Nanobody design against the protease Prp

A cysteine, set in a helix lined with small and nonpolar side chains, marks one end of this site on Prp, a ribosomal-processing cysteine protease from Lapidilactobacillus. All structures and binding outcomes here are computational estimates, and none has been measured. Residues are numbered sequentially along each chain, not by an antibody scheme.

Target sequence: MIQVVLHHEGDLTTPIDGYRIYGHANYAEKGQDIVCAAVSVLSVTITDELEAPIIESHSDNTLGVTQFKDCPENRVLINALEHGLRSIQRDYGGFIAVNDATGGW

Starting nanobody: QVQLQESGGGLVQSGGSLRLSCAASRNVDDFLSMGWYRQAPGNQRELVASISSNGDTEYVDSVKGRFTISRDIAENTVYLQMNSLNPEDTAVYYCKGALSFMGAGINYWGKGTQVTVSS

Predicted complex (target, then binder):
Amino acid sequence: MIQVVLHHEGDLTTPIDGYRIYGHANYAEKGQDIVCAAVSVLSVTITDELEAPIIESHSDNTLGVTQFKDCPENRVLINALEHGLRSIQRDYGGFIAVNDATGGW
Amino acid sequence: QVQLQESGGGLVQSGGSLRLSCAASRNVDDFLSMGWYRQAPGNQRELVASISSNGDTEYVDSVKGRFTISRDIAENTVYLQMNSLNPEDTAVYYCKGALSFMGAGINYWGKGTQVTVSS
């Protein structure tokens, strides 16, 4: 199962200020896993477009991104990331879990 | 942190050769692709050469037959051998690596190395 943590600076009404994505969907074999592919392309594209991100962790099955600039462009990108990940969870709920966090990660 | 460090740039006369190196802080096998881009003043950054994880190479037409991209997995380094240089090759050369996350690559860039070809 892919684990997603969307971190909020304050309470859950505040903007997302970081995210961590890790694990494997195990929906299909590597190279044929459409759940992994959807999460990968979405998160990589958004991360690559962010203004001034800190990529705190990165491997084939782990991505942690924090401290990106608080600007309108990044807010649009982060909203798209959240909506996309929750849409994937809605359709593939046994293979991805999206959770919100506050305070410590 | 993922880092790419270029070296080997400098001043060379027309017709000369240079070899650029890009040292990676991660195993070069972990990259989906690595490549060299260049940017001359007033121009957009353009692809020069790339090498994929399976060893396939691509070159811009203006450097075919003159430039060779290669990698050394043991040294975690990607090279650009530049032969028959001409003044139009003058640019800052950047190393780029696409590091995989679940099959898609996040792009990392080096700081660049200046190549100047005098006539």

The nanobody begins with CDR3 against the target's Ser40 and Val44 and the strand around His58. Each trial mutates the parent sequence, meaning the best design so far, and is compared with it.

Trial 1, F31Y/L99W, is expected to give a stronger binder and becomes the parent sequence. In CDR3, Trp99 trades leucine's contact with the target's His58 for packing against Val44, Thr47, Asp48 and Ile55, while Tyr31 in CDR1 newly reaches Ile55 and His58. The pose shifts, and the binder's Arg26 forms a salt bridge with Asp48. The broad indole plausibly covers the helix better, though the mutations are not separated.

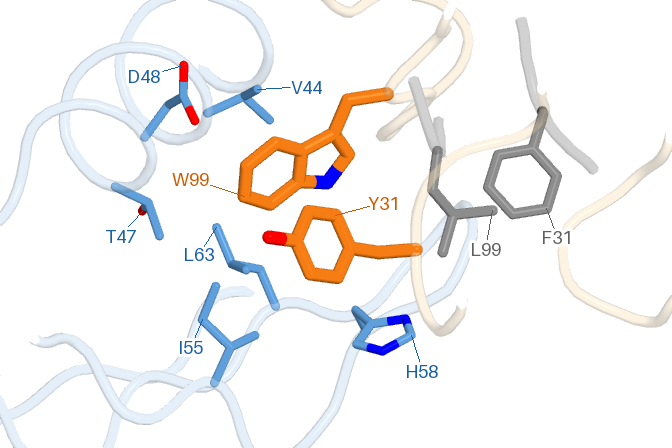
F31Y/L99W near the target's Val44, Thr47, Asp48 and Ile55, with old side chains gray, new ones orange and target residues blue. Only one of the repeated predictions is pictured each time, with dashes for its possible hydrogen bonds; the description keeps to bonds found in a majority of the models.

For trial 2, Y31W/S100D, the predicted effect is strongly negative. Neither new residue holds a steady contact, the pose moves, and the binder's Gln1, Val2 and Arg26 lose their bonds to Asp48. Tryptophan may be too bulky here, or Asp100 may be repelled by the target's nearby Asp60.

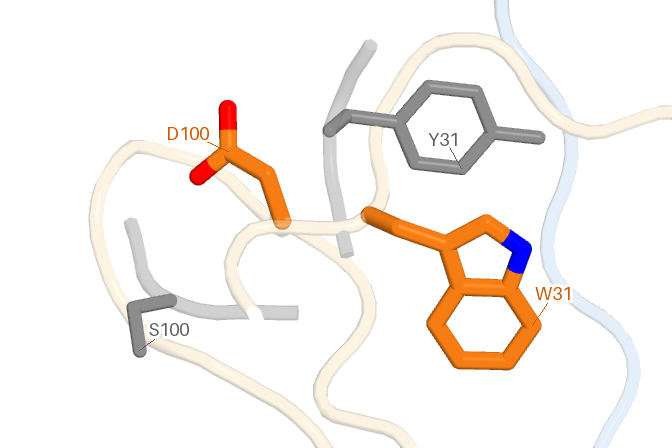
Y31W/S100D, with the old binder laid onto the new pose and no target residue close enough to draw.

Trial 3 introduces F101L/G103L in CDR3, with a positive predicted effect, and both are kept. Leu101 retains the target's Asn61, Thr62 and Leu63 but gives up contacts including Ile21 and Val44. Leu103 packs against Cys36 and Ala37, which glycine did not reach, and its backbone bonds to Ser40. This added nonpolar coverage may outweigh the lost ring.

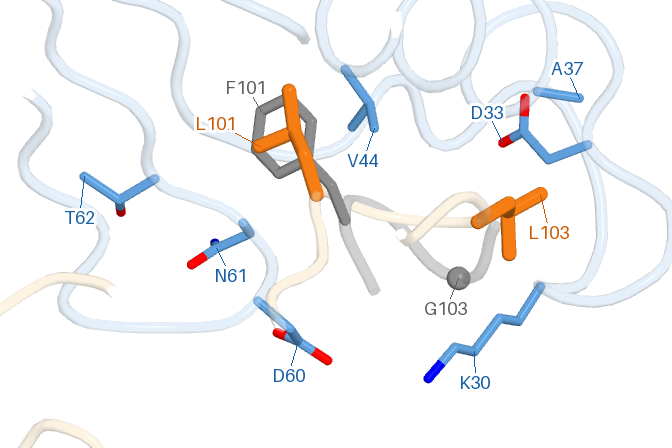
F101L/G103L beside the target's Lys30, Ala37, Asn61 and Thr62.

D30N/I106A, in trial 4, is expected to make a much weaker binder. Asp30 in CDR1 had a backbone-to-backbone hydrogen bond with the target's Ser57, whereas Asn30 bonds to His58. In CDR3, Ala106 only grazes Val44, where isoleucine lay against both Val44 and Asp48. A methyl group is probably too short to cover this stretch of helix.

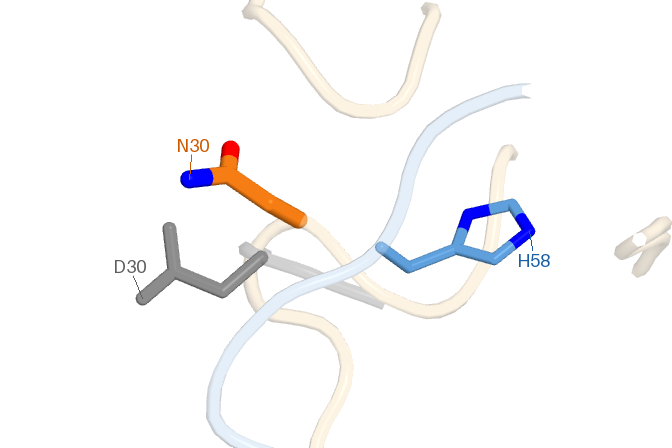
D30N next to the target's His58.

Trial 5 tests Y31D/N54L, and the predicted effect is sharply negative. Asp31 leaves the target's Ile55 and hydrogen-bonds to the backbone of Ser57 and His58, while neighboring Asp30 loses its hold on them. Position 54 in CDR2 makes no steady contact either way. The new bonds apparently do not repay the loss of aromatic packing.

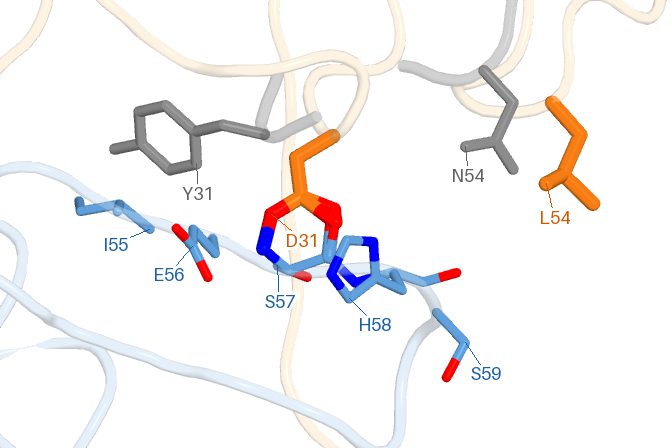
Y31D/N54L, with the target's strand from Ile55 to Ser59.

With L101F/A104Y, trial 6 is expected to be a stronger binder, and it replaces the parent sequence. The restored Phe101 adds the target's Ile21, Ser43 and Val44 to leucine's contacts, suggesting that a ring fills the space between helix and strands more fully. Tyr104 meets Ser40, Val41 and Val44 as alanine did, perhaps over a wider area.

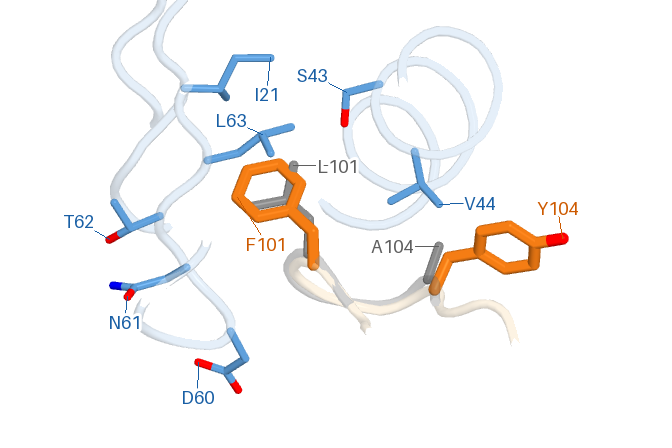
L101F/A104Y among the target's Ile21, Ser43, Val44 and Leu63.

The predicted effect of trial 7, W99H/M102L, is strongly negative, and no reliable pose emerges. In the parent sequence, Trp99 rests on the target's Val44, Thr47, Ser57 and Leu63, and Met102 on Ile2 and Val39. Histidine is smaller and more polar than tryptophan, and leucine is branched where methionine is flexible, so either could spoil the fit.

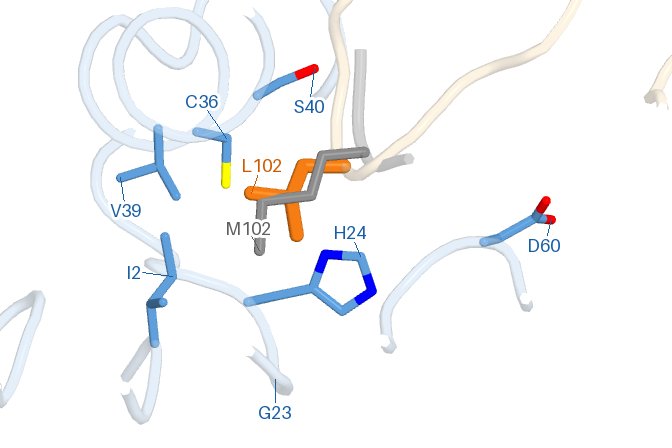
M102L near the target's Ile2, Val39 and Ser40.

Trial 8, W99Y/F101L, is also expected to be a far weaker binder, and its placement is uncertain. Both mutations shrink side chains that meet the target's Val44 and Leu63. Leu101 was tolerated earlier, which casts suspicion on Tyr99 or on the combination.

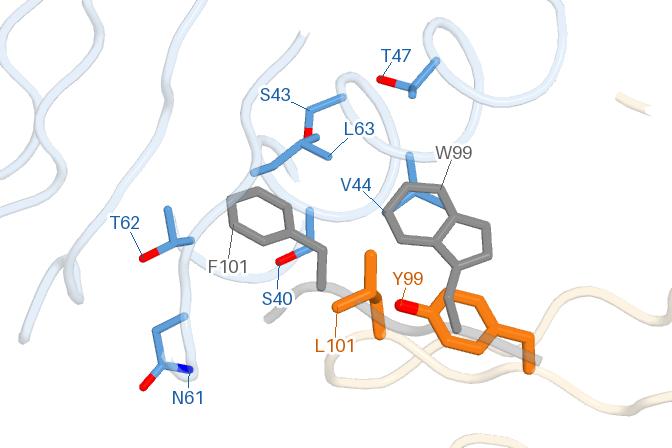
F101L/W99Y by the target's Val44, Thr47 and Leu63.

Y31E/M102G gives trial 9 a large negative predicted effect. Glu31 merely brushes the target's Ile55, on which tyrosine packed. Gly102 gains a backbone bond to Asn61 but has no side chain for Ile2 and Val39. The binder's Arg26 also loses backbone hydrogen bonds, so the cost probably spans both loops.

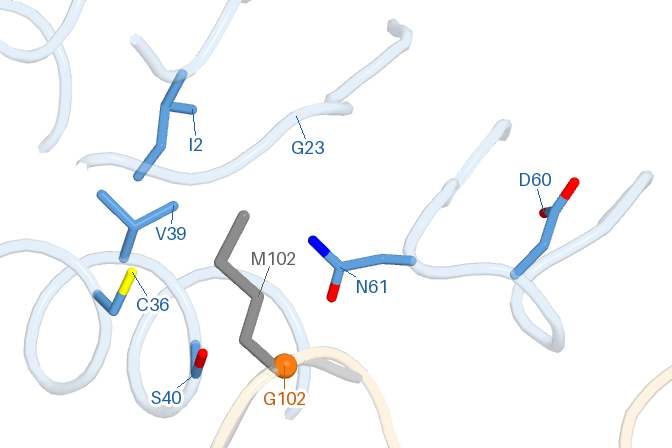
M102G near the target's Ile2, Val39 and Asn61.

In trial 10, Y31F/Y104D is expected to yield a much weaker binder, with no dependable pose. Phe31 removes a hydroxyl from the ring that lay on the target's Ile55. Asp104 brings a charge to the position facing Val41 and Val44, likely the harsher change, since valines cannot replace the water around a carboxylate.

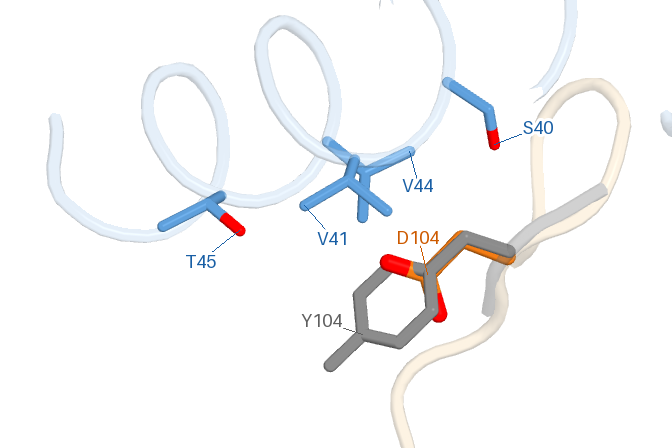
Y104D beside the target's Ser40, Val41 and Val44.

Trial 11 changes CDR1 by N27G/Y31F, and the predicted effect is heavily negative. Phe31 still packs on the target's Ile55 and adds His58, but Gly27 cannot make asparagine's hydrogen bond to the Ile55 backbone. The binder's Arg26 loses contacts too, which suggests a less well anchored loop.

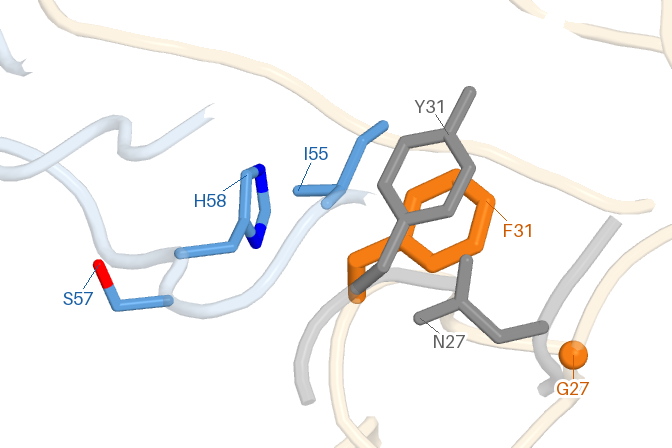
Y31F/N27G beside the target's Ile55, Ser57 and His58.

A far weaker binder is expected from trial 12, R26W/D30L/M102Y. Trp26 keeps the target's Pro53 and Ile55 but forfeits arginine's salt bridge to Asp48 and its bonds to the backbone of Thr47, Asp48 and Leu50. Leu30 hardly reaches Ser57, to which Asp30 was bonded. Tyr102 gains contacts, including a bond to the Gly23 backbone, but any benefit seems overwhelmed by the CDR1 losses.

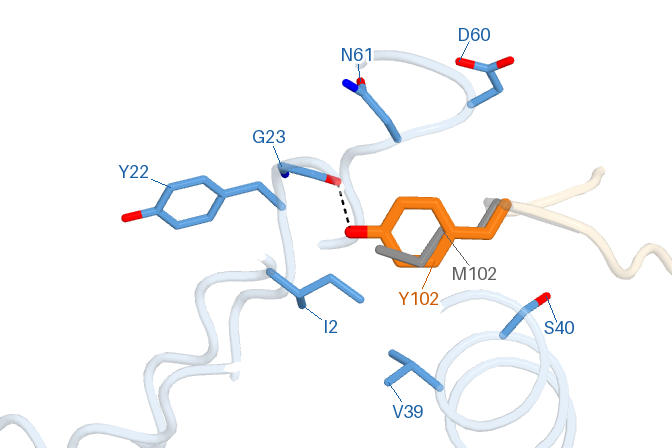
M102Y among the target's Ile2, Gly23, Val39 and Asn61.

Trial 13 pairs N54G/W99L, with a strongly negative predicted effect. Position 54 remains out of contact, while Leu99 abandons tryptophan's patch for the target's His58. The pose shifts, and the binder's Gln1 loses Asp48 and Glu49. This points to the indole as a support for the whole orientation.

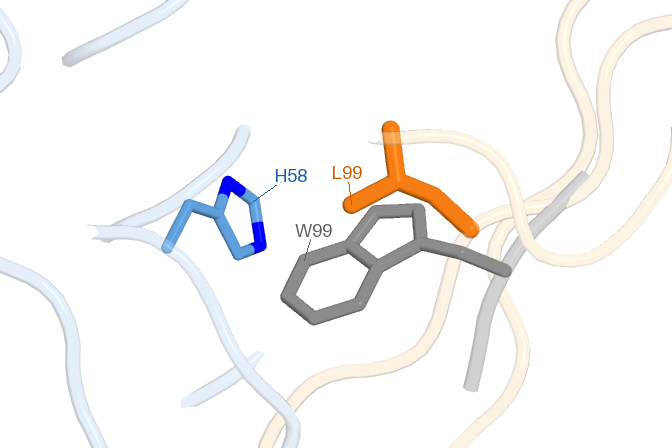
W99L near the target's His58, with the old binder laid onto the new pose.

W99E/S100Q/F101V, trial 14, is expected to be a much weaker binder and finds no convincing pose. Ser100 made little contact, but the aromatics flanking it both covered the target's Val44 and Leu63. A charged glutamate and a short valine are unlikely to replace that packing.

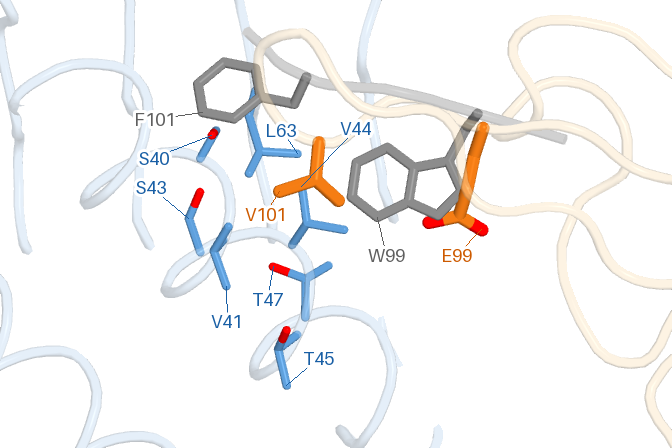
F101V/W99E near the target's Val44, Thr47 and Leu63, with the variant laid onto the earlier design's pose.

For M34I/E58D/I106L in trial 15, the predicted effect is positive, and all three enter the parent sequence. The binder's positions 34 in CDR1 and 58 in CDR2 have no steady target contact before or after. Leu106 meets Val44 and Asp48 just as isoleucine did, so the contacts do not explain the gain.

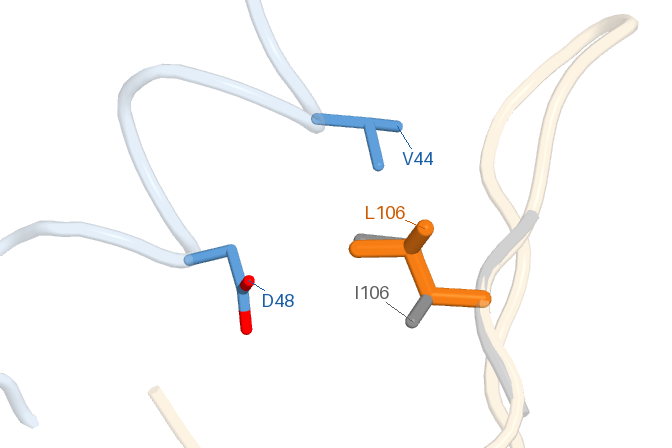
I106L against the target's Val44 and Asp48.

Trial 16, N27T/Y108L, is expected to give a far weaker binder. Thr27 loses the bond to the target's Ile55 backbone, and Leu108 in CDR3 loses tyrosine's packing and hydrogen bond with Asp48. Both replacements may be too short, and leucine has no hydroxyl to offer the carboxylate.

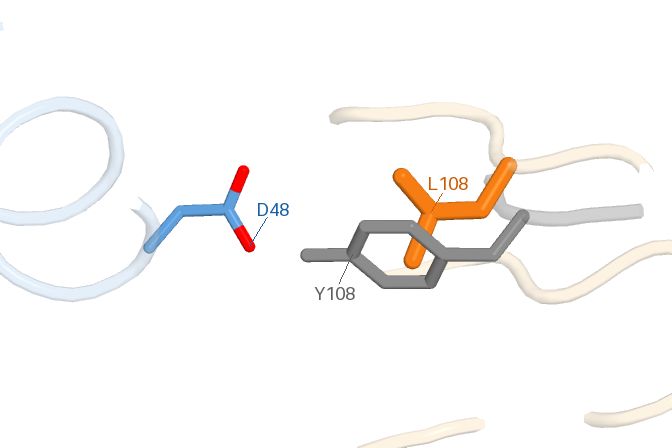
Y108L near the target's Asp48.

With R26Y/Y31F in trial 17, the predicted effect is strongly negative. Tyr26 settles on the target's Ile55 and His58, giving up the Asp48 salt bridge, and Phe31 loses steady contact. The binder's Asn27 and Asp30 lose their bonds to the strand. As with Trp26, a ring seems a poor substitute for arginine's charge and hydrogen-bond donors.

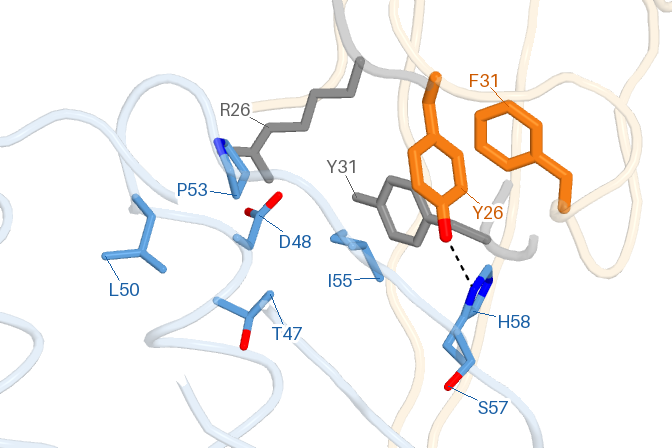
R26Y/Y31F with the target's Asp48, Ile55 and His58.

The best design comes from trial 15 and carries F31Y/M34I/E58D/L99W/G103L/A104Y/I106L relative to the start. It is expected to be a much stronger binder than the starting nanobody, and its interface is modelled with confidence.

Final nanobody: QVQLQESGGGLVQSGGSLRLSCAASRNVDDYLSIGWYRQAPGNQRELVASISSNGDTDYVDSVKGRFTISRDIAENTVYLQMNSLNPEDTAVYYCKGAWSFMLYGLNYWGKGTQVTVSS

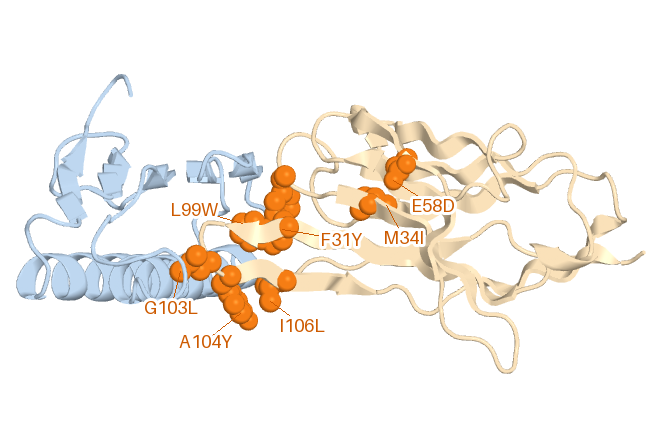
The final complex, with the target pale blue, the binder pale orange and side chains that differ from the start as orange spheres.

The predictions favor a large, mostly nonpolar CDR3 along the target's helix: Trp99 and Phe101 over Val44 and Leu63, Met102 toward Ile2 and Val39, Leu103 at Cys36 and Ala37, Tyr104 over Val41, and leucine or isoleucine at 106. Around the acidic Asp48 they favor hydrogen-bond donors, Arg26 and Tyr108, and along the Ile55 to His58 strand they favor Asn27, Asp30 and Tyr31. They disfavor shrinking Trp99, putting acids at binder positions 31, 99, 100 or 104, and replacing Arg26 with an aromatic. Because every trial combines mutations, these preferences for individual positions remain inferences.